Reading a Nanobody Interface on a Streptococcal LytTR Regulator

An arginine, long and positively charged, sits on a helix at the chosen site of this target, a LytTR family transcriptional regulator from Streptococcus. Nearby lie acidic side chains, nonpolar ones and stretches of loop. The binder is a nanobody that initially meets them through its CDR3 loop.

Target sequence: MKVSLEKVAHGETEVIIRYTEMTDSLRSLINLVAGQAEKILGRNEEGQRFILISEILYFESVDGRVYAYTASDVLQVAQTLKELTKIYPDSFFRCSKSMLLNILRIAHFKSQAYGRIEARLDNGEKIIISRKYAGALRQLLAEGVQDENEMAENF

Starting nanobody: DVQLVESGGGLVQPGGSLRLSCAASGRSISTYRMGWFRQAPGKAREFVVAISWKGSTYDAVSLEGRFTISRDNAKNTVYLQINSLRPEDTAVYYCASTRFAYLRLLSNQDLYDYWGQGTLVTVSS

In silico complex, binder last:
């Protein structure tokens, strides 16, 4: 896969995918990229506003209510965690019973004892992914990433 | 898997209306997004309209809103209402289904998993 960048003077940021075959791996990449351009309605004490999916670090379910966490704000959303995984496929990873983690907001991964993974988010927050969920994360990353042996060594 | 069978095609006069049906079997379409495409003789297959599982729709702007998609999940069926028919609407019409999430990308036929065999609509000139 070739990756190229072009700085333009005007317009919205674009992602252009040129392909010969629509593979499952390509569909997952398209889902991830298209999801980052989406917005979701959230509510806080000041009212309602739209939140870019790319700004959300994670969703967390607390006492039956779901909250979107950004670097600067926490907003309640109407959707369940299950609904969010259907609406934004391949954009979020279920890292626990109560949390969906934005894959593109993870700064790096660190292997932990007993098959766990430590994910560090862009805001510096650390999330421990238990063995139960860590296998699914490894599989998701392998499906979406070009073959680099050093990628596997970073776990 | 989903099997799709279109029906309702035929010969119609210009200015007329036609309703196409797409009967699905094998699996419920309630969690699928559905689309209609058409292929005129000697031309590439082109997007007409799509519908999400929630009922939101996305249509080709060039068709000026003359094409309306609807779904009846209880009957496992999708419909295409074609109004103000023109001779250039003469084509084979295909129904298709997908699990792909983003409705605005569903003008791309490569995102659809299952296709019907098509039904011919002929508008007399």
């Amino acid at each position: 896969m070739k990756v190229s960048l072009e700085k333009v003077a005007h317009g919205e940021t674009e992602v252009i995918i040129r392909y010969t075959e629509m593979t499952d791996s390509l569909r997952s990449l398209i889902n991830l990229v298209a999801g980052q351009a989406e917005k979701i309605l959230g509510r806080n004490e000041e009212g309602q506003r739209f939140i870019l999916i790319s700004e959300i670090l994670y969703f967390e379910s607390v006492d039956g209510r779901v909250y979107a966490y950004t670097a600067s704000d926490v907003l309640q959303v109407a959707q369940t965690l299950k609904e969010l995984t259907k609406i934004y496929p391949d954009s979020f990873f279920r890292c626990s019973k109560s949390m969906l983690l934005n894959i593109l907001r993870i700064a790096h991964f660190k292997s932990q004892a007993y098959g766990r993974i430590e994910a560090r988010l862009d805001n510096g927050e650390k999330i421990i992914i238990s063995r139960k969920y860590a296998g699914a994360l490894r599989q998701l990353l392998a499906e979406g990433v070009q073959d680099e042996n050093e990628m596997a060594e970073n776990f | 898997d989903v099997q799709l069978v279109e029906s309702g095609g035929g010969l119609v006069q210009p200015g007329g209306s036609l309703r196409l049906s797409c009967a699905a079997s094998g699996r419920s379409i309630s969690t699928y997004r559905m689309g209609w495409f058409r292929q005129a003789p000697g031309k590439a297959r082109e997007f007409v309209v799509a519908i999400s599982w929630k009922g939101s729709t996305y249509d080709a702007v060039s068709l000026e809103g003359r094409f309306t998609i609807s779904r009846d999940n209880a009957k496992n069926t999708v419909y295409l209402q074609i109004n103000s028919l023109r001779p250039e609407d003469t084509a084979v019409y295909y129904c298709a289904s997908t699990r792909f999430a983003y409705l605005r990308l569903l003008s791309n036929q490569d995102l659809y998993d299952y296709w019907g065999q098509g039904t011919l609509v002929t508008v007399s000139s």

Nothing here is tested at the bench: all structures and all changes in binding are computed predictions. Residues are numbered sequentially along each chain, without an antibody numbering scheme. Every swap is in the nanobody, and each candidate is built on and compared with the baseline, the best design so far.

1. Problem: Does Y102D, in CDR3, weaken or strengthen predicted binding? Solution: It weakens it greatly, and the baseline stays. The tyrosine lies against target N31, A34, G35, E38 and P89, whereas the aspartate candidate has no reliable modelled position. Aspartate gives up a broad ring and would bring negative charge near target E38, a likely source of repulsion.

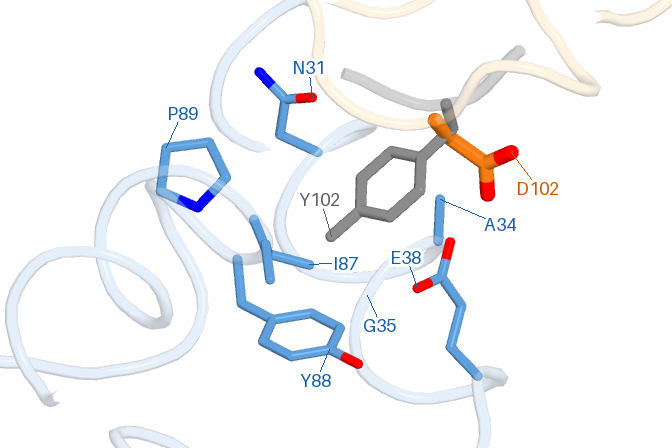
Y102D beside target N31, A34, G35, E38 and P89, with the old side chain gray, the new one orange and target residues blue. Each close-up shows one of several predicted models, with close polar atoms joined by dashes; the text goes by what most predictions agree on, which may be fewer bonds.

2. Problem: Would F100V, in CDR3, be a gain or a loss for predicted binding? Solution: A gain, and it becomes the baseline. Phenylalanine rests on target I30, while valine rests on target R27. Binder Y102 leaves target P89, but CDR1 and CDR2 engage: binder T31 meets target K86, binder R33 hydrogen-bonds to that lysine's backbone, and binder W53 meets target E83. The smaller side chain probably lets these loops settle closer.

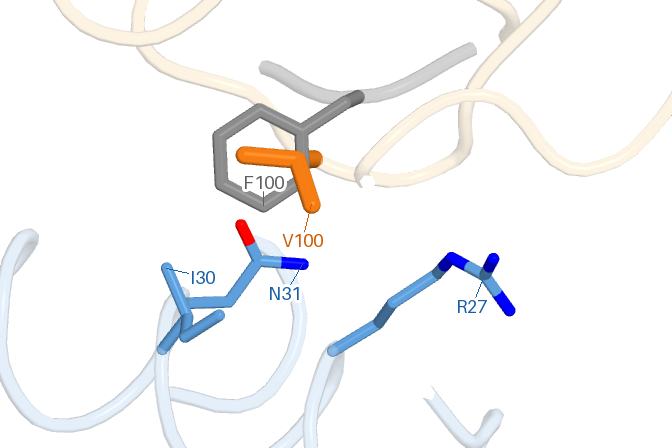
F100V with target R27, I30 and N31.

3. Problem: If the CDR3 swaps L111F and Y112S were made, would the nanobody lose grip? Solution: Yes, its predicted grip would loosen sharply, so neither is kept. The leucine sits against target M22 and hydrogen-bonds through its backbone to target R27, which the tyrosine only grazes. The candidate cannot be placed dependably. A rigid ring may fit poorly beside the methionine, or the loop may need the tyrosine's support.

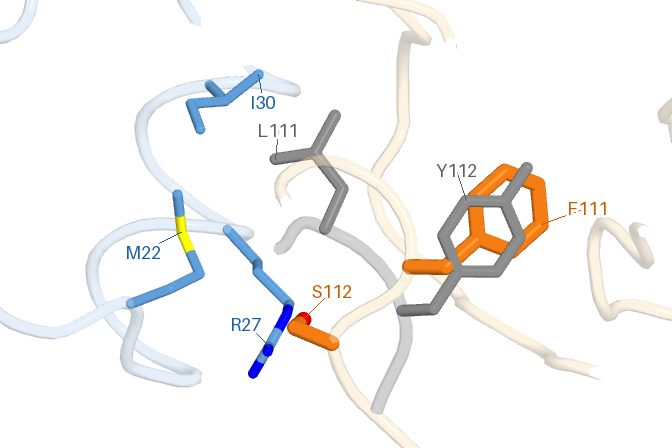
L111F and Y112S overlaid on the baseline's pose, with target M22, R27 and I30.

4. Problem: Do R33P in CDR1 and Y102N in CDR3 weaken or strengthen predicted binding? Solution: Neither; it is about steady, and the baseline stays. Proline loses the arginine's hydrogen bond to the target K86 backbone. Asparagine covers less than tyrosine, but touches target A34 and hydrogen-bonds to target E38. Binder D113 leaves target R27, while binder R99 bonds to the target D24 backbone. The new polar contacts may offset the losses.

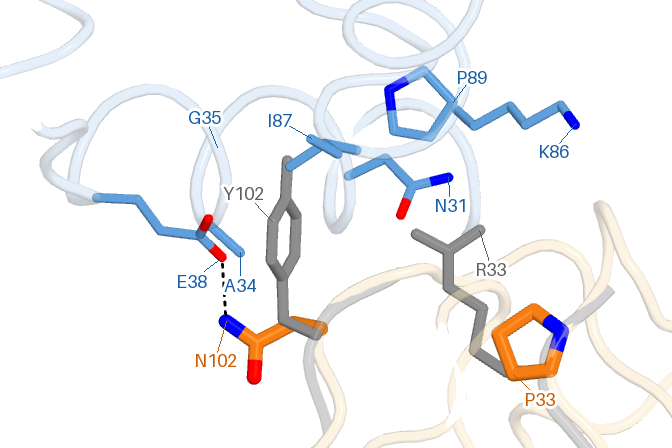
Y102N and R33P with target A34, E38 and K86.

5. Problem: Would A101V, in CDR3, be a gain or a loss for predicted binding? Solution: A loss, so alanine stays. Both residues touch target P89 and make a backbone hydrogen bond to target N31. Farther away, binder T31 leaves target K86, binder R99 loses a salt bridge to target D90, and binder N108 loses a hydrogen bond to target Y19. Branched valine may nudge the nanobody out of line.

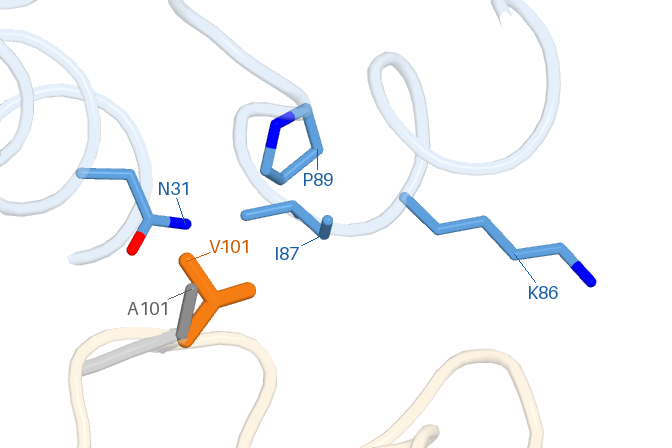
A101V with target N31, K86, I87 and P89.

6. Problem: With L105I, L111F and D113P in CDR3, would the nanobody lose grip? Solution: Yes, the predicted loss is large, and the baseline stays. Originally, L105 brushes target I30 and A34, L111 meets target M22, and D113 forms a salt bridge with target R27. No trustworthy arrangement emerges after the swaps. L111F is again a suspect, but proline could equally distort the loop.

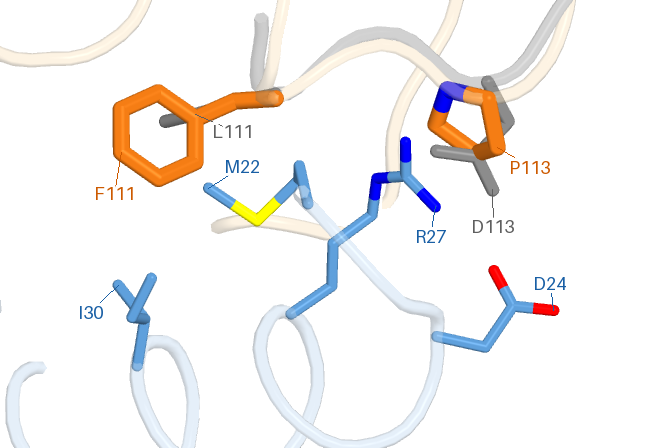
L111F and D113P with target M22, D24, R27 and I30.

7. Problem: Does Y102R, in CDR3, weaken or strengthen predicted binding? Solution: It weakens it severely and is dropped. The tyrosine spans target N31, A34, G35, E38 and Y88, but with arginine the binding position is uncertain. Although arginine could pair with target E38, both charges tried here fare badly, suggesting that this shallow surface prefers a neutral side chain.

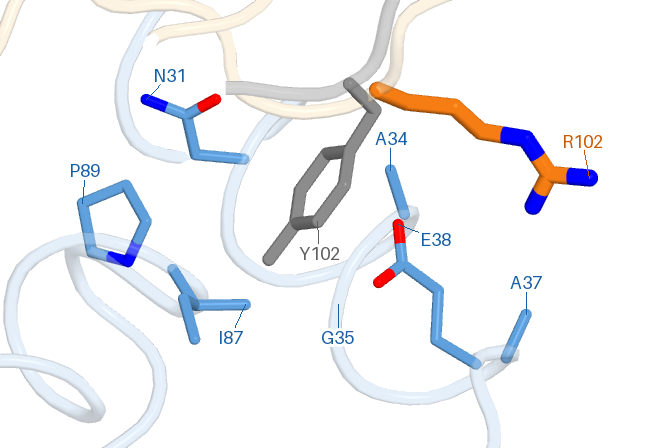
Y102R with target N31, A34, G35 and E38.

8. Problem: Would R99E, Y102F and L111M, all in CDR3, be a gain or a loss for predicted binding? Solution: A heavy loss, and none is kept. The arginine contacts target R27, S28 and N31 and pairs with target D90, a pairing that glutamate could turn into repulsion. The other swaps remove the hydroxyl from the ring near target E38 and reshape the side chain on target M22. Without a credible modelled complex, the cause stays open.

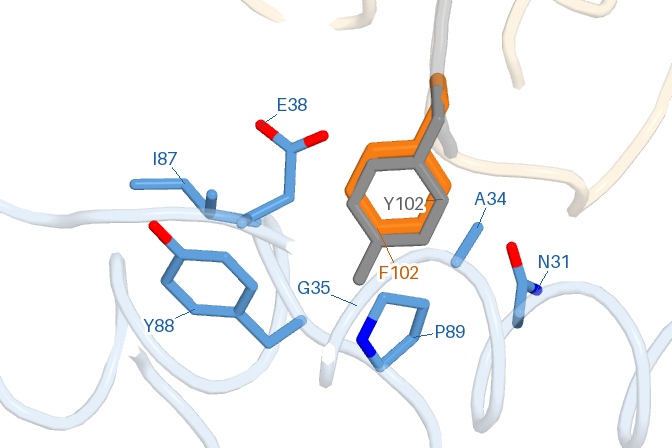
Y102F with target N31, A34, G35, E38 and Y88.

9. Problem: With S52N in CDR2 and V100F in CDR3, would the nanobody lose grip? Solution: Yes, its predicted grip would loosen greatly, so the baseline stays. Position 52 makes no lasting target contact either way. Phenylalanine trades valine's contact with target R27 for target I30 and N31, and the CDR1 and CDR2 contacts gained in candidate 2 disappear. That reversal implicates the ring, though S52N may contribute.

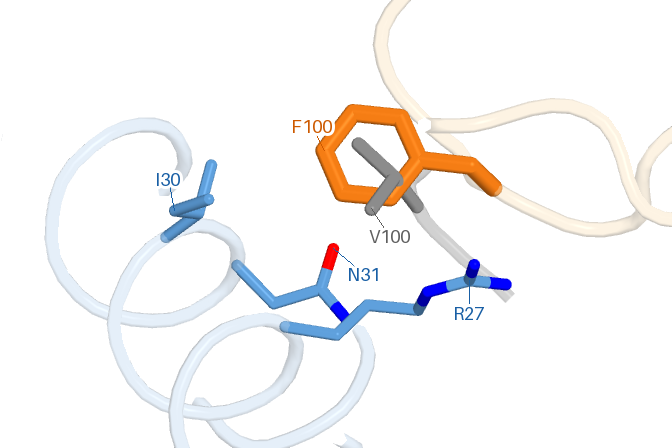
V100F with target R27, I30 and N31.

10. Problem: Do T31S in CDR1 and W53L in CDR2 weaken or strengthen predicted binding? Solution: They strengthen it, and both enter the baseline. Serine only skims target K86, where threonine sat firmly. Leucine keeps tryptophan's contact with that lysine but releases target E83 and I87. Binder R33 gains a hydrogen bond to the target I87 backbone, binder R99 switches from target D90 to D24, and binder Y102 leaves target Y88. Less bulk may improve the seating, but neither swap is tested alone.

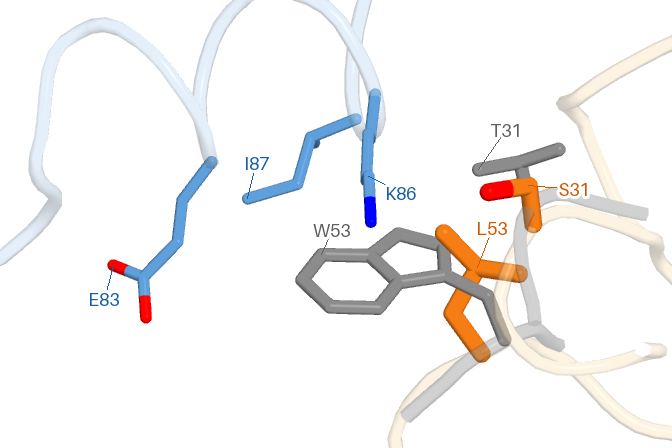
W53L and T31S with target E83, K86 and I87.

11. Problem: Would R99S, in CDR3, be a gain or a loss for predicted binding? Solution: Neither one, and the baseline stays. Serine gives up arginine's contact and salt bridge with target D24 while keeping the backbone hydrogen bond to target N31. The charge pair seems to add little, as is common where water competes for both partners.

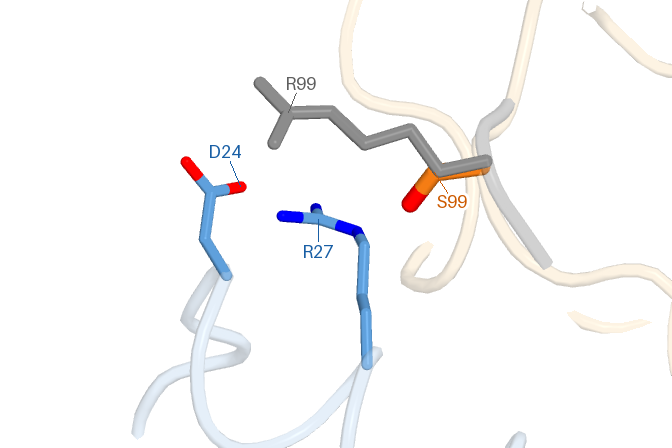
R99S with target D24 and R27.

12. Problem: With V100F, Y102F and D113S in CDR3, would the nanobody lose grip? Solution: Yes, the predicted drop is steep, and all are discarded. In the baseline, valine and aspartate meet target R27, and tyrosine covers the target helix from N31 to E38. The candidate finds no convincing placement. Bulk at position 100 is a plausible cause, given candidate 2, but the lost hydroxyl or charge could also matter.

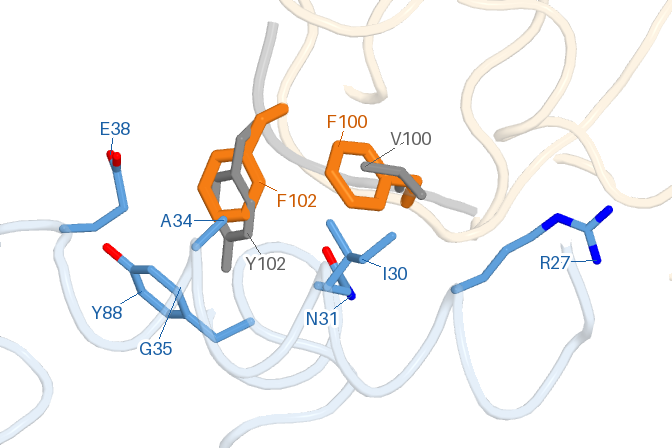
Y102F and V100F with target R27, I30, N31, A34 and E38.

13. Problem: Do L105I and Y112H, in CDR3, weaken or strengthen predicted binding? Solution: They weaken it greatly, so the baseline stays. Isoleucine still brushes target I30 but no longer A34, and histidine grazes target R27 as tyrosine does. Binder R99 loses its bridge to target D24, and binder Y102 leaves target E38. These modest changes hardly explain so large a fall; altered loop shape is one possibility.

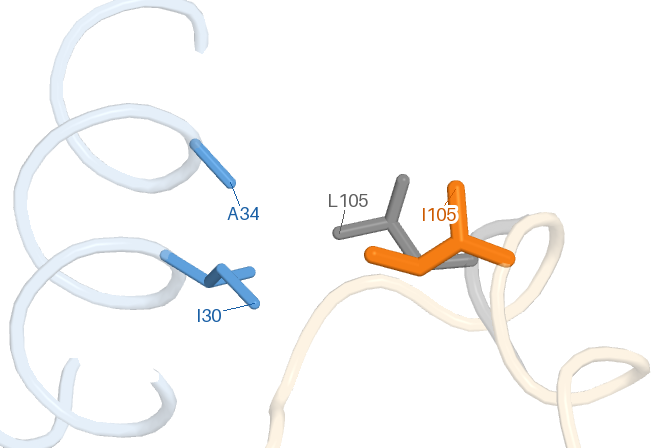
L105I with target I30 and A34.

14. Problem: Would L111E, in CDR3, be a gain or a loss for predicted binding? Solution: A large loss, and leucine stays. Leucine lies against target M22 and bonds through its backbone to target R27, whereas the glutamate candidate cannot be reliably positioned. Even with an arginine nearby, a charged group is probably a poor partner for the oily methionine.

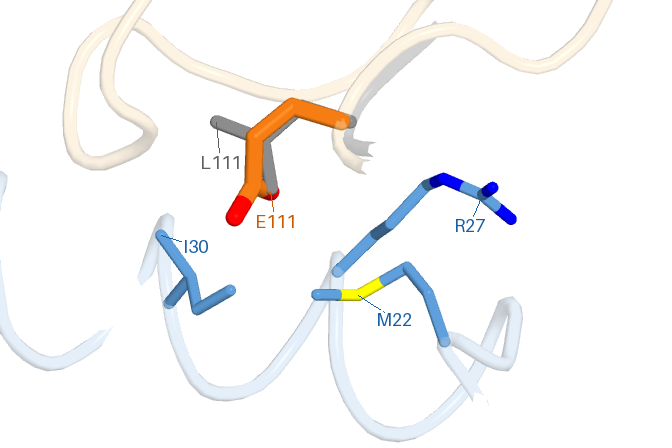
L111E overlaid on the baseline's pose, with target M22, R27 and I30.

15. Problem: If the CDR3 swap L105F were made, would the nanobody lose grip? Solution: No, its predicted grip stays about the same, and the baseline is unchanged. Phenylalanine presses on target I30 and A34, which leucine only brushes. This nonpolar patch apparently has room for a ring, yet fuller contact brings no clear benefit.

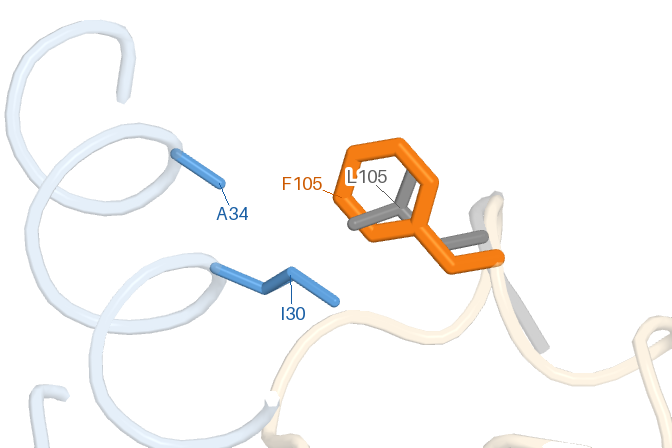
L105F with target I30 and A34.

16. Problem: Do Y58K in CDR2, with R99S and D113V in CDR3, weaken or strengthen predicted binding? Solution: They strengthen it, and all join the baseline. Position 58 stays clear of the target. Serine again drops the bridge to target D24 and keeps the backbone bond to target N31. Valine gives up the salt bridge with target R27 but still lies against it, and binder Y102 regains target Y88. The old aspartate sat near the like-charged target D24, so relieved repulsion may help. R99S alone is neutral, but the contributions here cannot be separated.

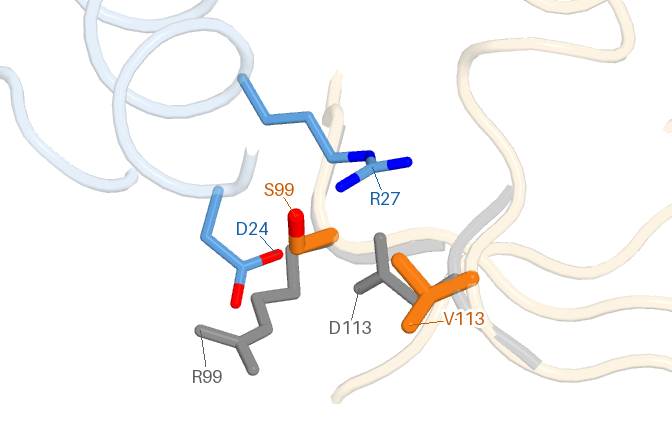
R99S and D113V with target D24 and R27.

17. Problem: Would A101V, in CDR3 of this baseline, be a gain or a loss for predicted binding? Solution: A large loss, so alanine stays. The contacts with target N31 and P89 persist, and binder V100 now reaches target I30, but binder R33 loses its hydrogen bond to the target I87 backbone. As in candidate 5, extra bulk here seems to disturb contacts elsewhere.

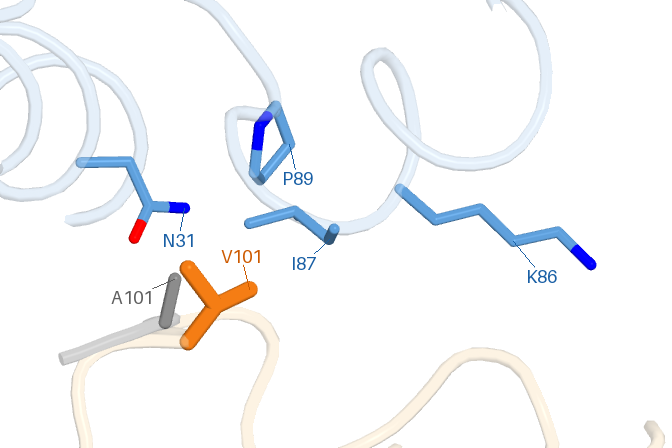
A101V with target N31, K86, I87 and P89.

18. Problem: With Y102P and Y112S in CDR3, would the nanobody lose grip? Solution: Yes, its predicted grip would loosen drastically, and neither is kept. The first tyrosine covers target N31, A34, G35, E38 and Y88, and the second just reaches target R27. The candidate's placement is unresolved. Proline removes the ring's coverage and constrains the backbone, though Y112S may share the blame.

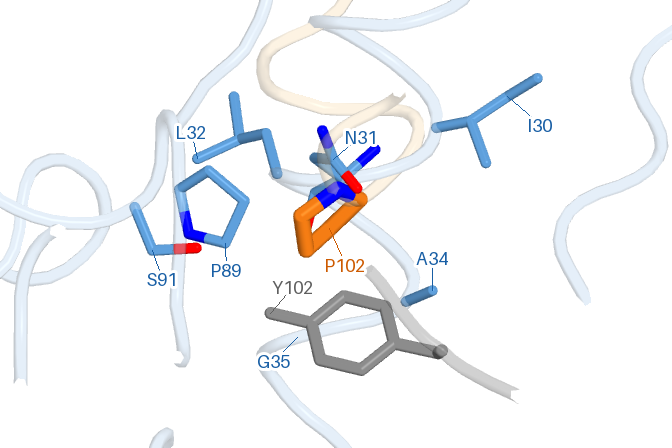
Y102P overlaid on the baseline's pose, with target N31, A34, G35 and P89.

The best design overall is candidate 16, carrying T31S, W53L, Y58K, R99S, F100V and D113V. It is predicted to bind far better than the starting nanobody, with a confidently modelled interface.

Final nanobody: DVQLVESGGGLVQPGGSLRLSCAASGRSISSYRMGWFRQAPGKAREFVVAISLKGSTKDAVSLEGRFTISRDNAKNTVYLQINSLRPEDTAVYYCASTSVAYLRLLSNQDLYVYWGQGTLVTVSS

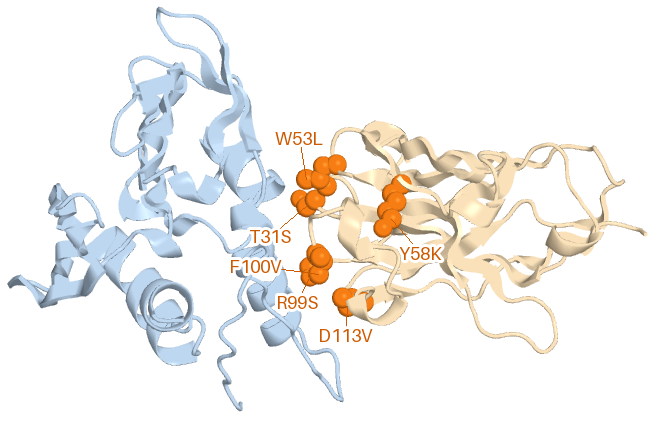
The final complex, with the target pale blue, the binder pale orange and side chains that differ from the start as orange spheres.

What does this target want from a binder? The predictions favor a compact CDR3 along the helix bearing target R27 and N31. Valines at binder positions 100 and 113 rest against the arginine, while binder S99 and A101 hold the asparagine through their backbones. Position 102 suits a neutral side chain able to hydrogen-bond: tyrosine is retained, and asparagine is tolerated alongside R33P. Position 111 suits nonpolar leucine against target M22.

Polar contacts complete the modelled interface. Binder N108 and D110 hydrogen-bond to target Y19, binder R104 pairs with target E38, and binder K54 pairs with target E83. Binder R33 bonds to the backbone of target K86 and I87, with binder L53 against the lysine.

The predictions argue against a ring at binder position 100, valine at 101, charge at 102 and glutamate at 111. Changes at 112 also warrant caution, though they are only tried in combination. Overall, the models favor a close fit across the CDR loops over extra bulk or keeping every salt bridge.